# Designing a nanobody against a DUF2188 domain

The target is a DUF2188 domain-containing protein from Sphingomonadaceae.

Target sequence: MVEIIPFRPAALRSAGHRVDVHDFVRIWVVVVWRGRAVLSQREFPEREDAVTYAQQRACELECSLIHHPTCAGGGSH

Starting nanobody, numbered sequentially along its chain: QVQLQESGGGLVQPGGSLRLSCAASGTDFSLAIVGWYRQAPGKERELVASIFTGDRKLYAESVEGRFTISRDNVKNTLYLQMNSLKPEDTAMYYCRDMLDLSWGQGTQVTVSS

The predicted pose of the binder on its target:
């Protein structure tokens, strides 16, 4: 599920967290952001492991999880 | 307000080379996770290459060994060197800043015999 973050003042957005998942078919990269800083970046050889980790981090940080698809734009989020 | 401008596309014969550029303003590419996507006519936009933290570069399998992503932090510019081009590489190419979810305008690459 991709969540669209409502408008926030720039200062508040810079303090927020977000978890991103990037799919390169045989490797998945999970990035955890705080503001503009990368808190962590992990690579996974299996999609389910990446998604599970990303969901856990997003839950712990009470933040959005964004899946970066192999196909941009599409219909799925 | 992040603004991204792609350039360097064109018409090239199979086996040829092109170098795409993406100039950025409103963001610092040296701190960003950045990448290139492409969209061929009638197809979905697909990931081509990205630079993650620690200069970790990842490529789609279809371009690995032929394309090289890089950036110039002084010029705040992202590059895609495309070698051994094939007709299947024909697409509109977009750069992207992953933090701000920003897209560029795109630059057309056409590879035809």
């Amino acid at each position: 599920m991709v969540e669209i973050i409502p408008f926030r003042p720039a200062a508040l957005r810079s303090a927020g967290h977000r978890v991103d998942v990037h799919d390169f078919v045989r490797i998945w990269v999970v990035v955890v952001w705080r503001g503009r800083a990368v808190l962590s970046q992990r690579e996974f050889p299996e999609r389910e492991d990446a998604v599970t980790y990303a969901q856990q981090r997003a839950c712990e940080l009470e933040c959005s999880l964004i899946h970066h698809p192999t196909c941009a734009g599409g219909g799925s989020h | 307000q992040v603004q991204l401008q792609e350039s360097g596309g064109g018409l090239v014969q199979p086996g040829g080379s092109l170098r795409l550029s993406c100039a950025a303003s409103g963001t610092d590419f040296s701190l960003a996770i950045v990448g290139w996507y492409r969209q061929a006519p009638g197809k979905e936009r697909e990931l081509v290459a990205s630079i993650f933290t620690g200069d970790r570069k990842l490529y789609a399998e279809s371009v690995e060994g032929r394309f090289t992503i890089s950036r110039d932090n002084v010029k705040n510019t992202l590059y895609l060197q495309m070698n051994s081009l094939k007709p299947e590489d024909t697409a509109m190419y977009y750069c992207r800043d992953m933090l701000d979810l920003s897209w560029g305008q795109g630059t057309q690459v056409t590879v035809s015999s």

All structures and effects on binding described here are computed predictions, and none was measured in a laboratory.

## The CDR loops and their flanks

Problem: What happens when the binder's Ile33, in CDR1, becomes Lys?

Solution: Predicted affinity is much lower, and the starting sequence remains the working design. Ile33 rests against the target's Val31, Trp33 and Val38, whereas the variant has no reliable placement. Burying a charge in this hydrophobic patch is probably costly.

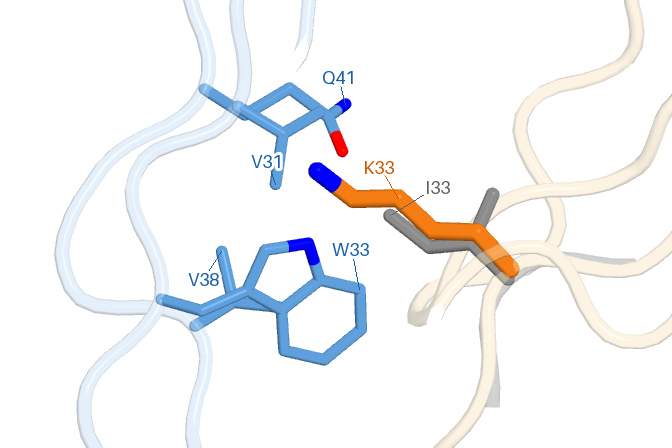
Ile33 to Lys, overlaid on the earlier pose near target Val31, Trp33 and Val38, with the old side chain gray, the new one orange and target residues blue. Dashes in these pictures mark polar contacts in a single prediction; a bond that most other predictions lack is treated as absent in the text.

Problem: How does Ser50 to Arg, in CDR2, fare?

Solution: It is predicted to bind far worse and is dropped. Ser50 only grazes the target's Phe24, and with Arg the model cannot settle on a complex. There may be too little room for a long, charged side chain.

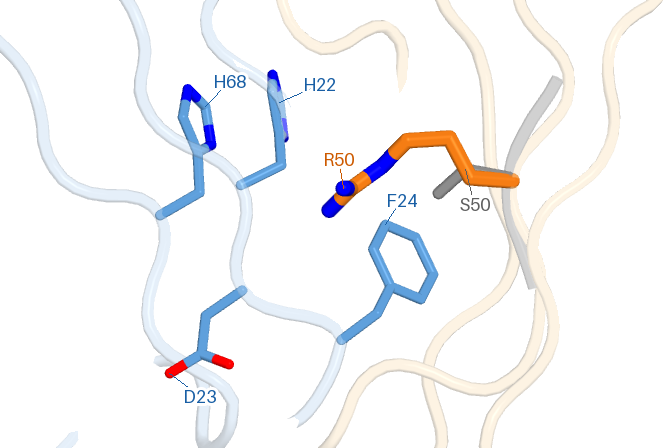
Ser50 to Arg, overlaid on the earlier pose near target His22, Phe24 and His68.

Problem: What does Leu99 to Ile do in CDR3?

Solution: This mutation is predicted to weaken binding sharply, so Leu stays. Leu99 lies against the target's Trp33 and Arg36 while its backbone hydrogen-bonds to target Arg18. The variant yields no dependable pose, perhaps because Ile branches right beside the backbone and disturbs the loop's shape.

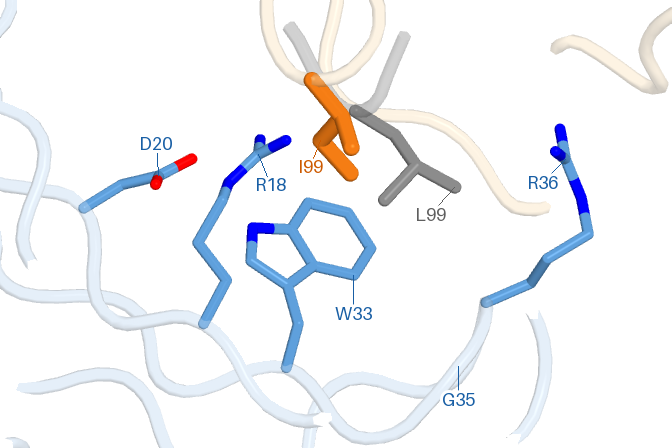
Leu99 to Ile, overlaid on the earlier pose near target Arg18, Trp33 and Arg36.

Problem: What follows from Tyr59 to Leu, in CDR2?

Solution: Predicted affinity is lower, and the mutation is discarded. Both residues merely brush the target's Phe24, so the contacts do not explain the loss.

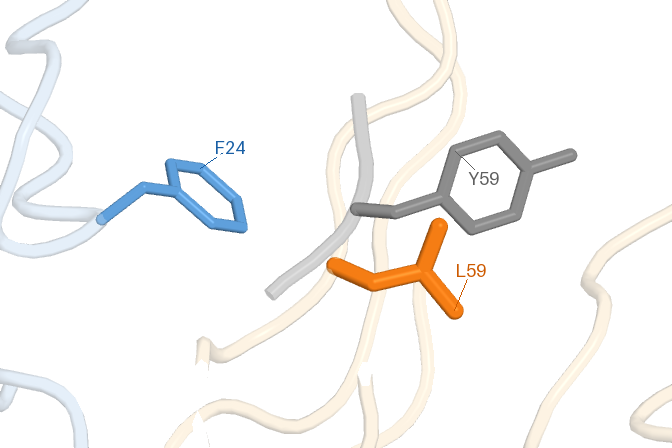
Tyr59 to Leu, with target Phe24.

Problem: And what of Tyr59 to Lys?

Solution: This variant is also predicted to bind worse, and Tyr stays. The faint contact with target Phe24 gives way to an uncertain pose. Since both replacements cost something, the Tyr ring may help support the nanobody's own structure.

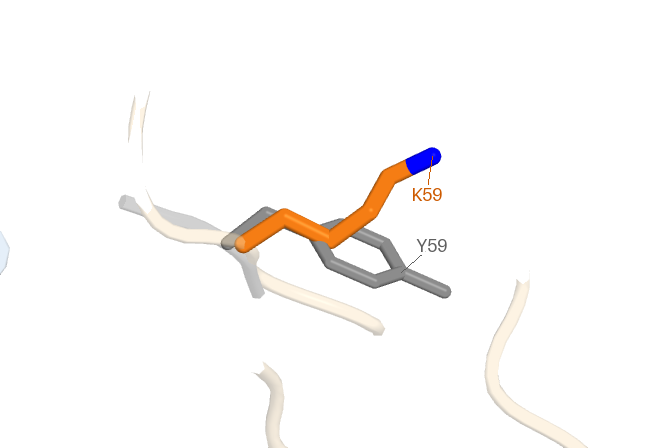
Tyr59 to Lys, with no target residue near enough to draw.

Problem: How do Phe52 to Asn, in CDR2, and Met98 to Leu, in CDR3, behave together?

Solution: Predicted affinity is far lower, and neither is kept. Phe52 nestles among the target's His22, Phe24, Val29, Val31 and Gln41, while Met98 touches target His22 and makes a backbone hydrogen bond to Arg18. The variant has no trustworthy placement. Small, polar Asn would fill the ring's space poorly, but the two mutations cannot be judged separately.

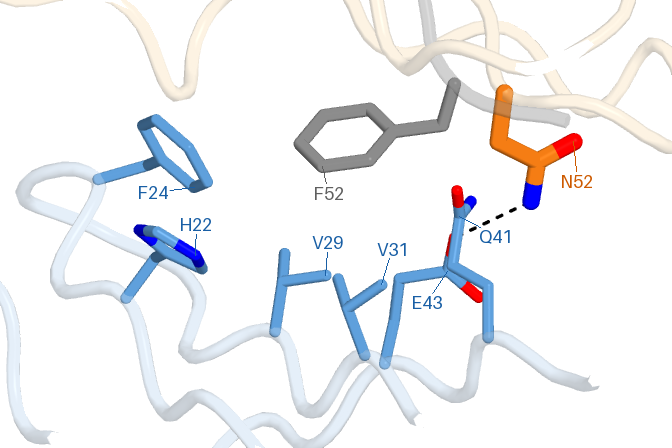
Phe52 to Asn, with target His22, Phe24, Val29, Val31 and Gln41.

## CDR3 and the target's Arg36

Problem: What is the effect of Asp100 to Glu?

Solution: It is predicted to strengthen binding and enters the working design. Asp100 forms a salt bridge with the target's Arg36, yet Glu100 hardly reaches that residue in this model, so the contacts do not account for the gain. Glu does preserve the negative charge on a longer, more flexible arm.

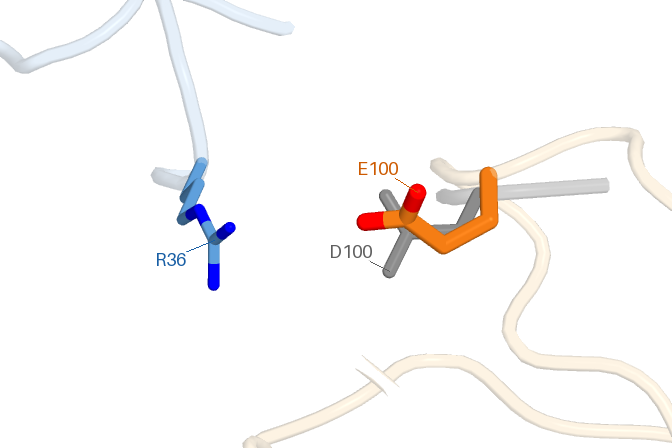
Asp100 to Glu, with target Arg36.

Problem: With Glu100 in place, what does Leu99 to Ala do?

Solution: Predicted affinity is higher, and Ala99 is carried forward. It retains the backbone hydrogen bond to target Arg18 and the packing against Trp33 and Arg36. Elsewhere, binder Arg38, Glu46 and Leu47 gain contacts with target Cys71, Thr70 and His22, respectively, while binder Tyr37 leaves target Pro69 and binder Thr53 leaves target Val38. The gain may come from this resettling, as Leu's extra carbons appear dispensable.

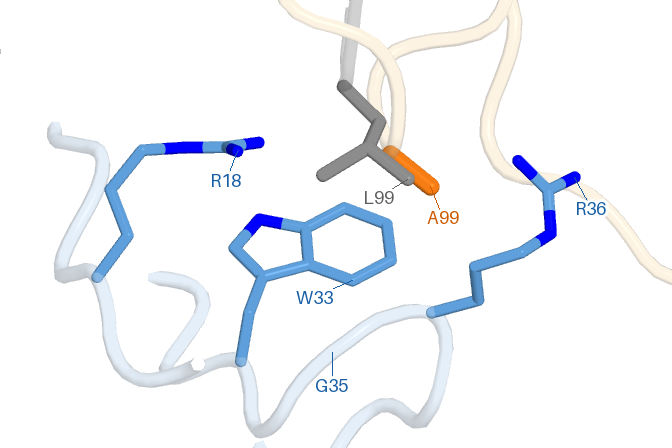
Leu99 to Ala, with target Arg18, Trp33 and Arg36.

## Around the target's central strands

Problem: What results from pairing Leu58 to Pro, in CDR2, with Met98 to Tyr?

Solution: The pair is predicted to bind worse and is set aside. Pro58 keeps Leu's contact with target Phe24 but loses Ile27. Tyr98 retains Met's contacts and adds target His68. The nanobody also shifts, trading several framework contacts for backbone hydrogen bonds to target Thr70 and Ala72. This variant alone cannot separate the two effects.

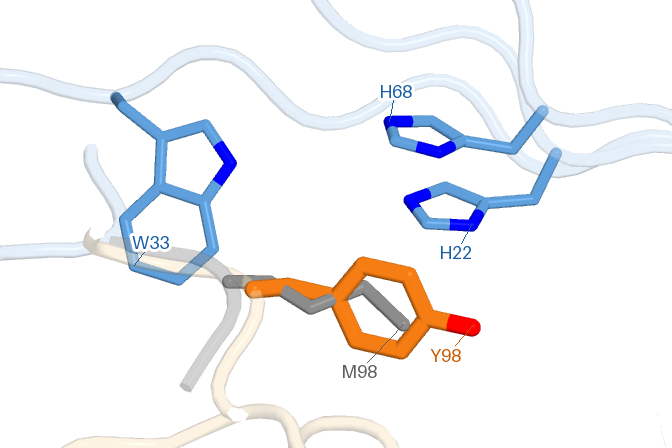
Met98 to Tyr, with target His22, Trp33 and His68.

Problem: What does Leu58 to Pro do by itself?

Solution: Predicted affinity is much lower, so Leu58 stays. Contact with target Ile27 disappears again, and binder Arg38, Leu47 and Ser62 lose their hold on target Cys71. Pro is shorter than Leu and may distort the backbone. The milder loss in the previous variant suggests that Tyr98 partly compensates there.

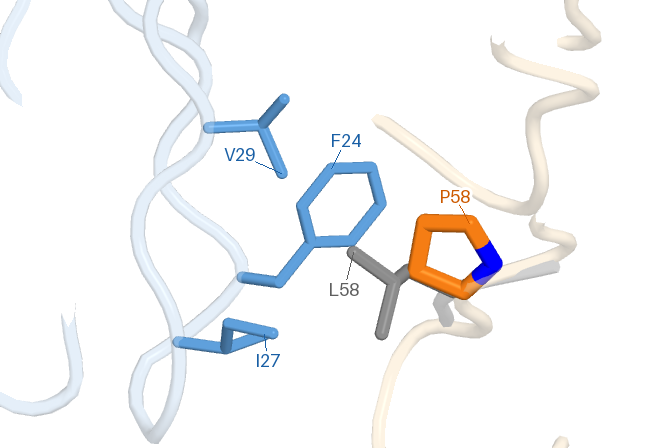
Leu58 to Pro, with target Phe24, Ile27 and Val29.

Problem: How does Arg56 to Glu, in CDR2, turn out?

Solution: The mutation is predicted to weaken binding greatly and is rejected. Arg56 forms a salt bridge with the target's Glu43, whereas the variant cannot be placed with confidence. Reversing the charge probably turns attraction into repulsion.

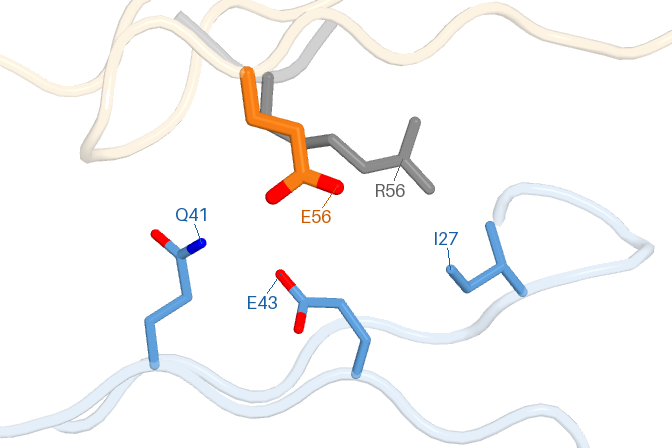
Arg56 to Glu, with target Ile27, Gln41 and Glu43.

Problem: What happens with the binder's Ile33 changed to Met?

Solution: The variant is predicted to bind worse, and Ile remains. Met still touches target Val31, Trp33 and Val38 and also reaches Gln41, but binder Thr53 stops packing against Gln41. Like the Lys result, this suggests that compact, branched Ile suits the patch better than a long, flexible chain.

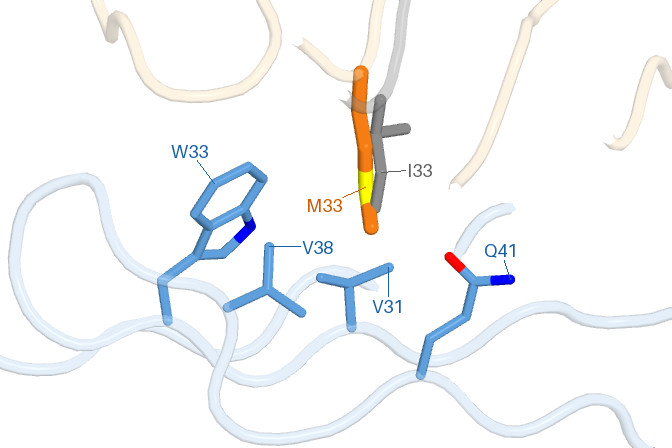
Ile33 to Met, with target Val31, Trp33, Val38 and Gln41.

Problem: What about Arg56 to His?

Solution: Predicted affinity is lower, so Arg is retained. The salt bridge to target Glu43 becomes a hydrogen bond, and several binder contacts with target Cys71 vanish. Mostly neutral His falls between Arg and Glu in outcome, consistent with a preference for positive charge.

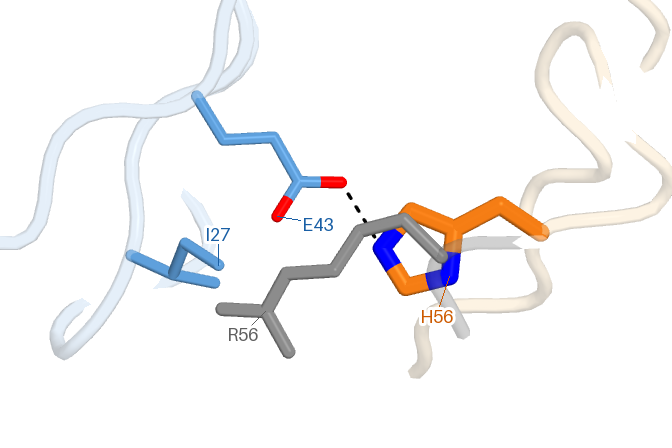
Arg56 to His, with target Ile27 and Glu43.

Problem: How do Thr53 to Ser, in CDR2, and Ala99 to Gln fare together?

Solution: They are predicted to weaken binding substantially, and both are dropped. Ser53 keeps the hydrogen bonds to target Gln41 but, lacking Thr's methyl group, no longer packs against it. Gln99 has the same partners as Ala. The pose moves, breaking binder Thr27's hydrogen bond to target Arg36 and framework contacts with target Thr70 and Cys71. Either mutation could be responsible.

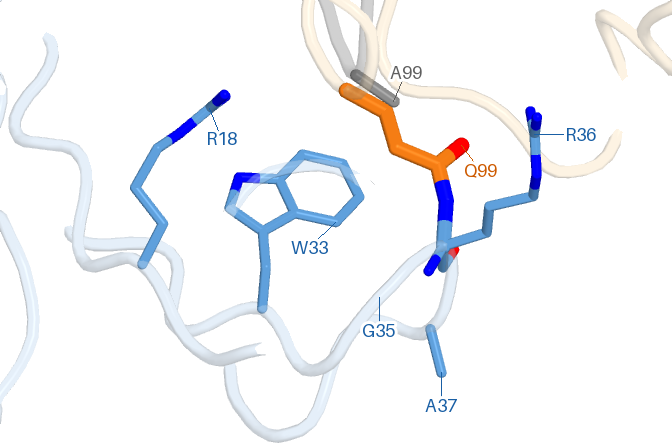
Ala99 to Gln, with the old binder overlaid on the new pose near target Arg18, Trp33 and Arg36.

Problem: What comes of combining Leu58 to Trp with Glu100 to Tyr?

Solution: This variant is predicted to bind far worse and is not kept. In the working design as now modelled, Leu58 lies against target Phe24 and Ile27, and Glu100 does form a salt bridge with target Arg36. The variant has no convincing pose. Crowding by Trp, loss of the charge, or both could explain it.

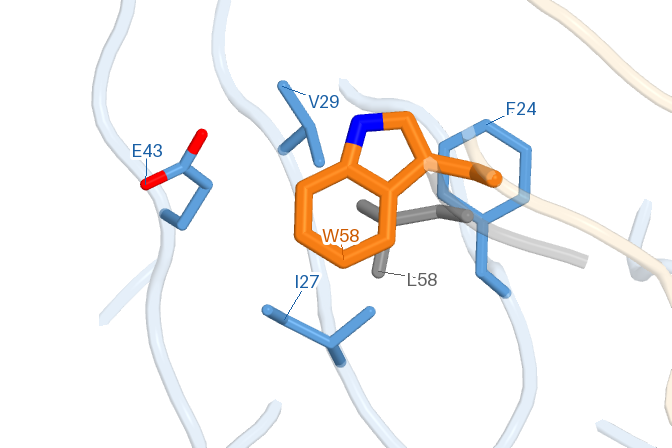
Leu58 to Trp, with target Phe24, Ile27, Val29 and Glu43.

Problem: What does Leu58 to Phe do?

Solution: Predicted affinity is lower, and Leu stays. Phe adds target Val29 to the contacts with Phe24 and Ile27, but the nanobody shifts and loses framework contacts with target His68, Thr70 and Cys71. The ring may gain local packing at the expense of overall fit.

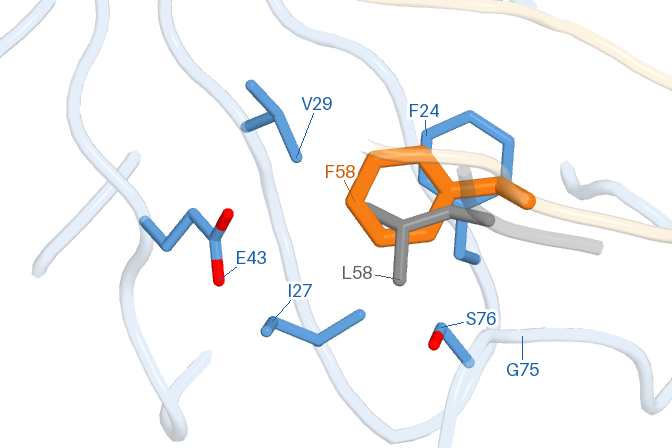
Leu58 to Phe, with target Phe24, Ile27, Val29 and Glu43.

## CDR3 and the target's His68 and Trp33

Problem: What is the result of Arg96 to Ile together with Met98 to Tyr?

Solution: The pair is predicted to bind better, and both join the working design. Arg96 only skims target His68, and Ile96 has no lasting target contact. Tyr98 keeps the backbone hydrogen bond to target Arg18 and packs against His68 as well as His22.

The pose shifts, bringing binder Ser50 onto target Phe24 and binder Thr53 onto target Val38, while framework contacts with target His68, Thr70 and Cys71 are lost. An aromatic ring plausibly suits the two histidines, but neither mutation is tested alone, so the credit belongs to the pair.

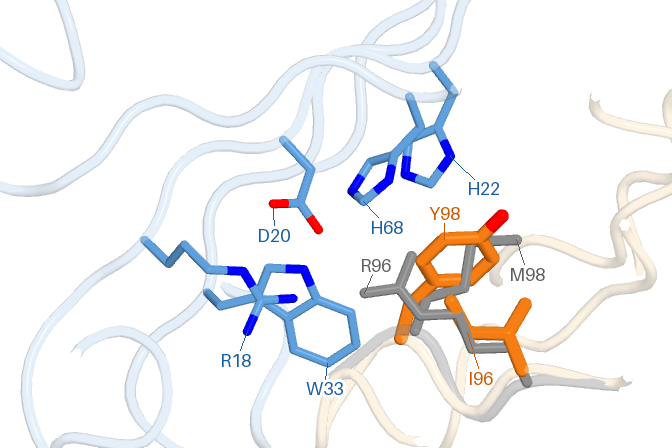
Met98 to Tyr and Arg96 to Ile, with the old binder overlaid on the new pose near target Arg18, His22 and His68.

Problem: In this background, what does Ala99 to Tyr do?

Solution: Predicted affinity is about the same, so Ala99 stays. Tyr keeps the packing against target Trp33 and Arg36, adds Gly35, and restores a backbone hydrogen bond to Arg18 that Ala lacks in the current pose. Binder Asp97 also gains a salt bridge to target Arg36. The extra contacts bring no clear benefit, but they suggest that a large side chain can fit here.

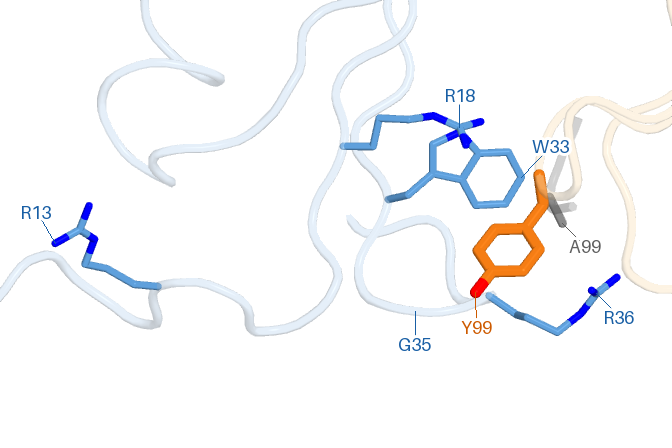
Ala99 to Tyr, with target Arg18, Trp33, Gly35 and Arg36.

## The complete interface

The best design overall carries Arg96 to Ile, Met98 to Tyr, Leu99 to Ala and Asp100 to Glu. It is predicted to bind far better than the starting nanobody, and its interface is modelled with confidence.

Final sequence: QVQLQESGGGLVQPGGSLRLSCAASGTDFSLAIVGWYRQAPGKERELVASIFTGDRKLYAESVEGRFTISRDNVKNTLYLQMNSLKPEDTAMYYCIDYAELSWGQGTQVTVSS

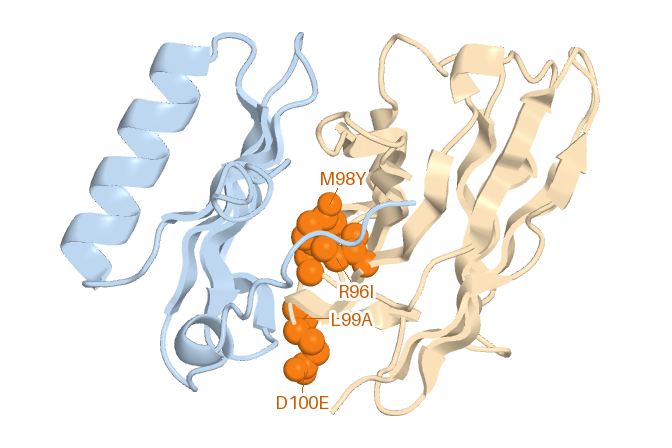
The whole final complex, with the target pale blue, the binder pale orange and side chains that differ from the start as orange spheres.

## What the target wants

The predictions favor well-fitted hydrophobic side chains over the target's strands. Binder Ile33 covers target Val31, Trp33 and Val38, and Leu58 meets target Phe24 and Ile27. Binder Phe52 sits centrally and Thr53 hydrogen-bonds to target Gln41, although each is changed only alongside another mutation. Framework Leu47, Arg45 and Trp103 extend the modelled contact surface, and Ser50 and Tyr59 are best retained.

Around this core, the predictions favor complementary charges: binder Arg56 against target Glu43, and binder Glu100 against target Arg36. Binder Glu61, never varied, pairs with target Arg26. In CDR3, they favor Tyr98 against target His22 and His68, in combination with Ile96. At binder position 99, Ala is enough and Tyr is tolerated.

The modelled results argue against Lys or Met at binder position 33, Arg at 50, Glu or His at 56, Pro or Phe at 58, Leu or Lys at 59, and Ile at 99. A side chain that touches more target residues does not necessarily raise predicted affinity, so each mutation needs judging by the fit of the whole interface.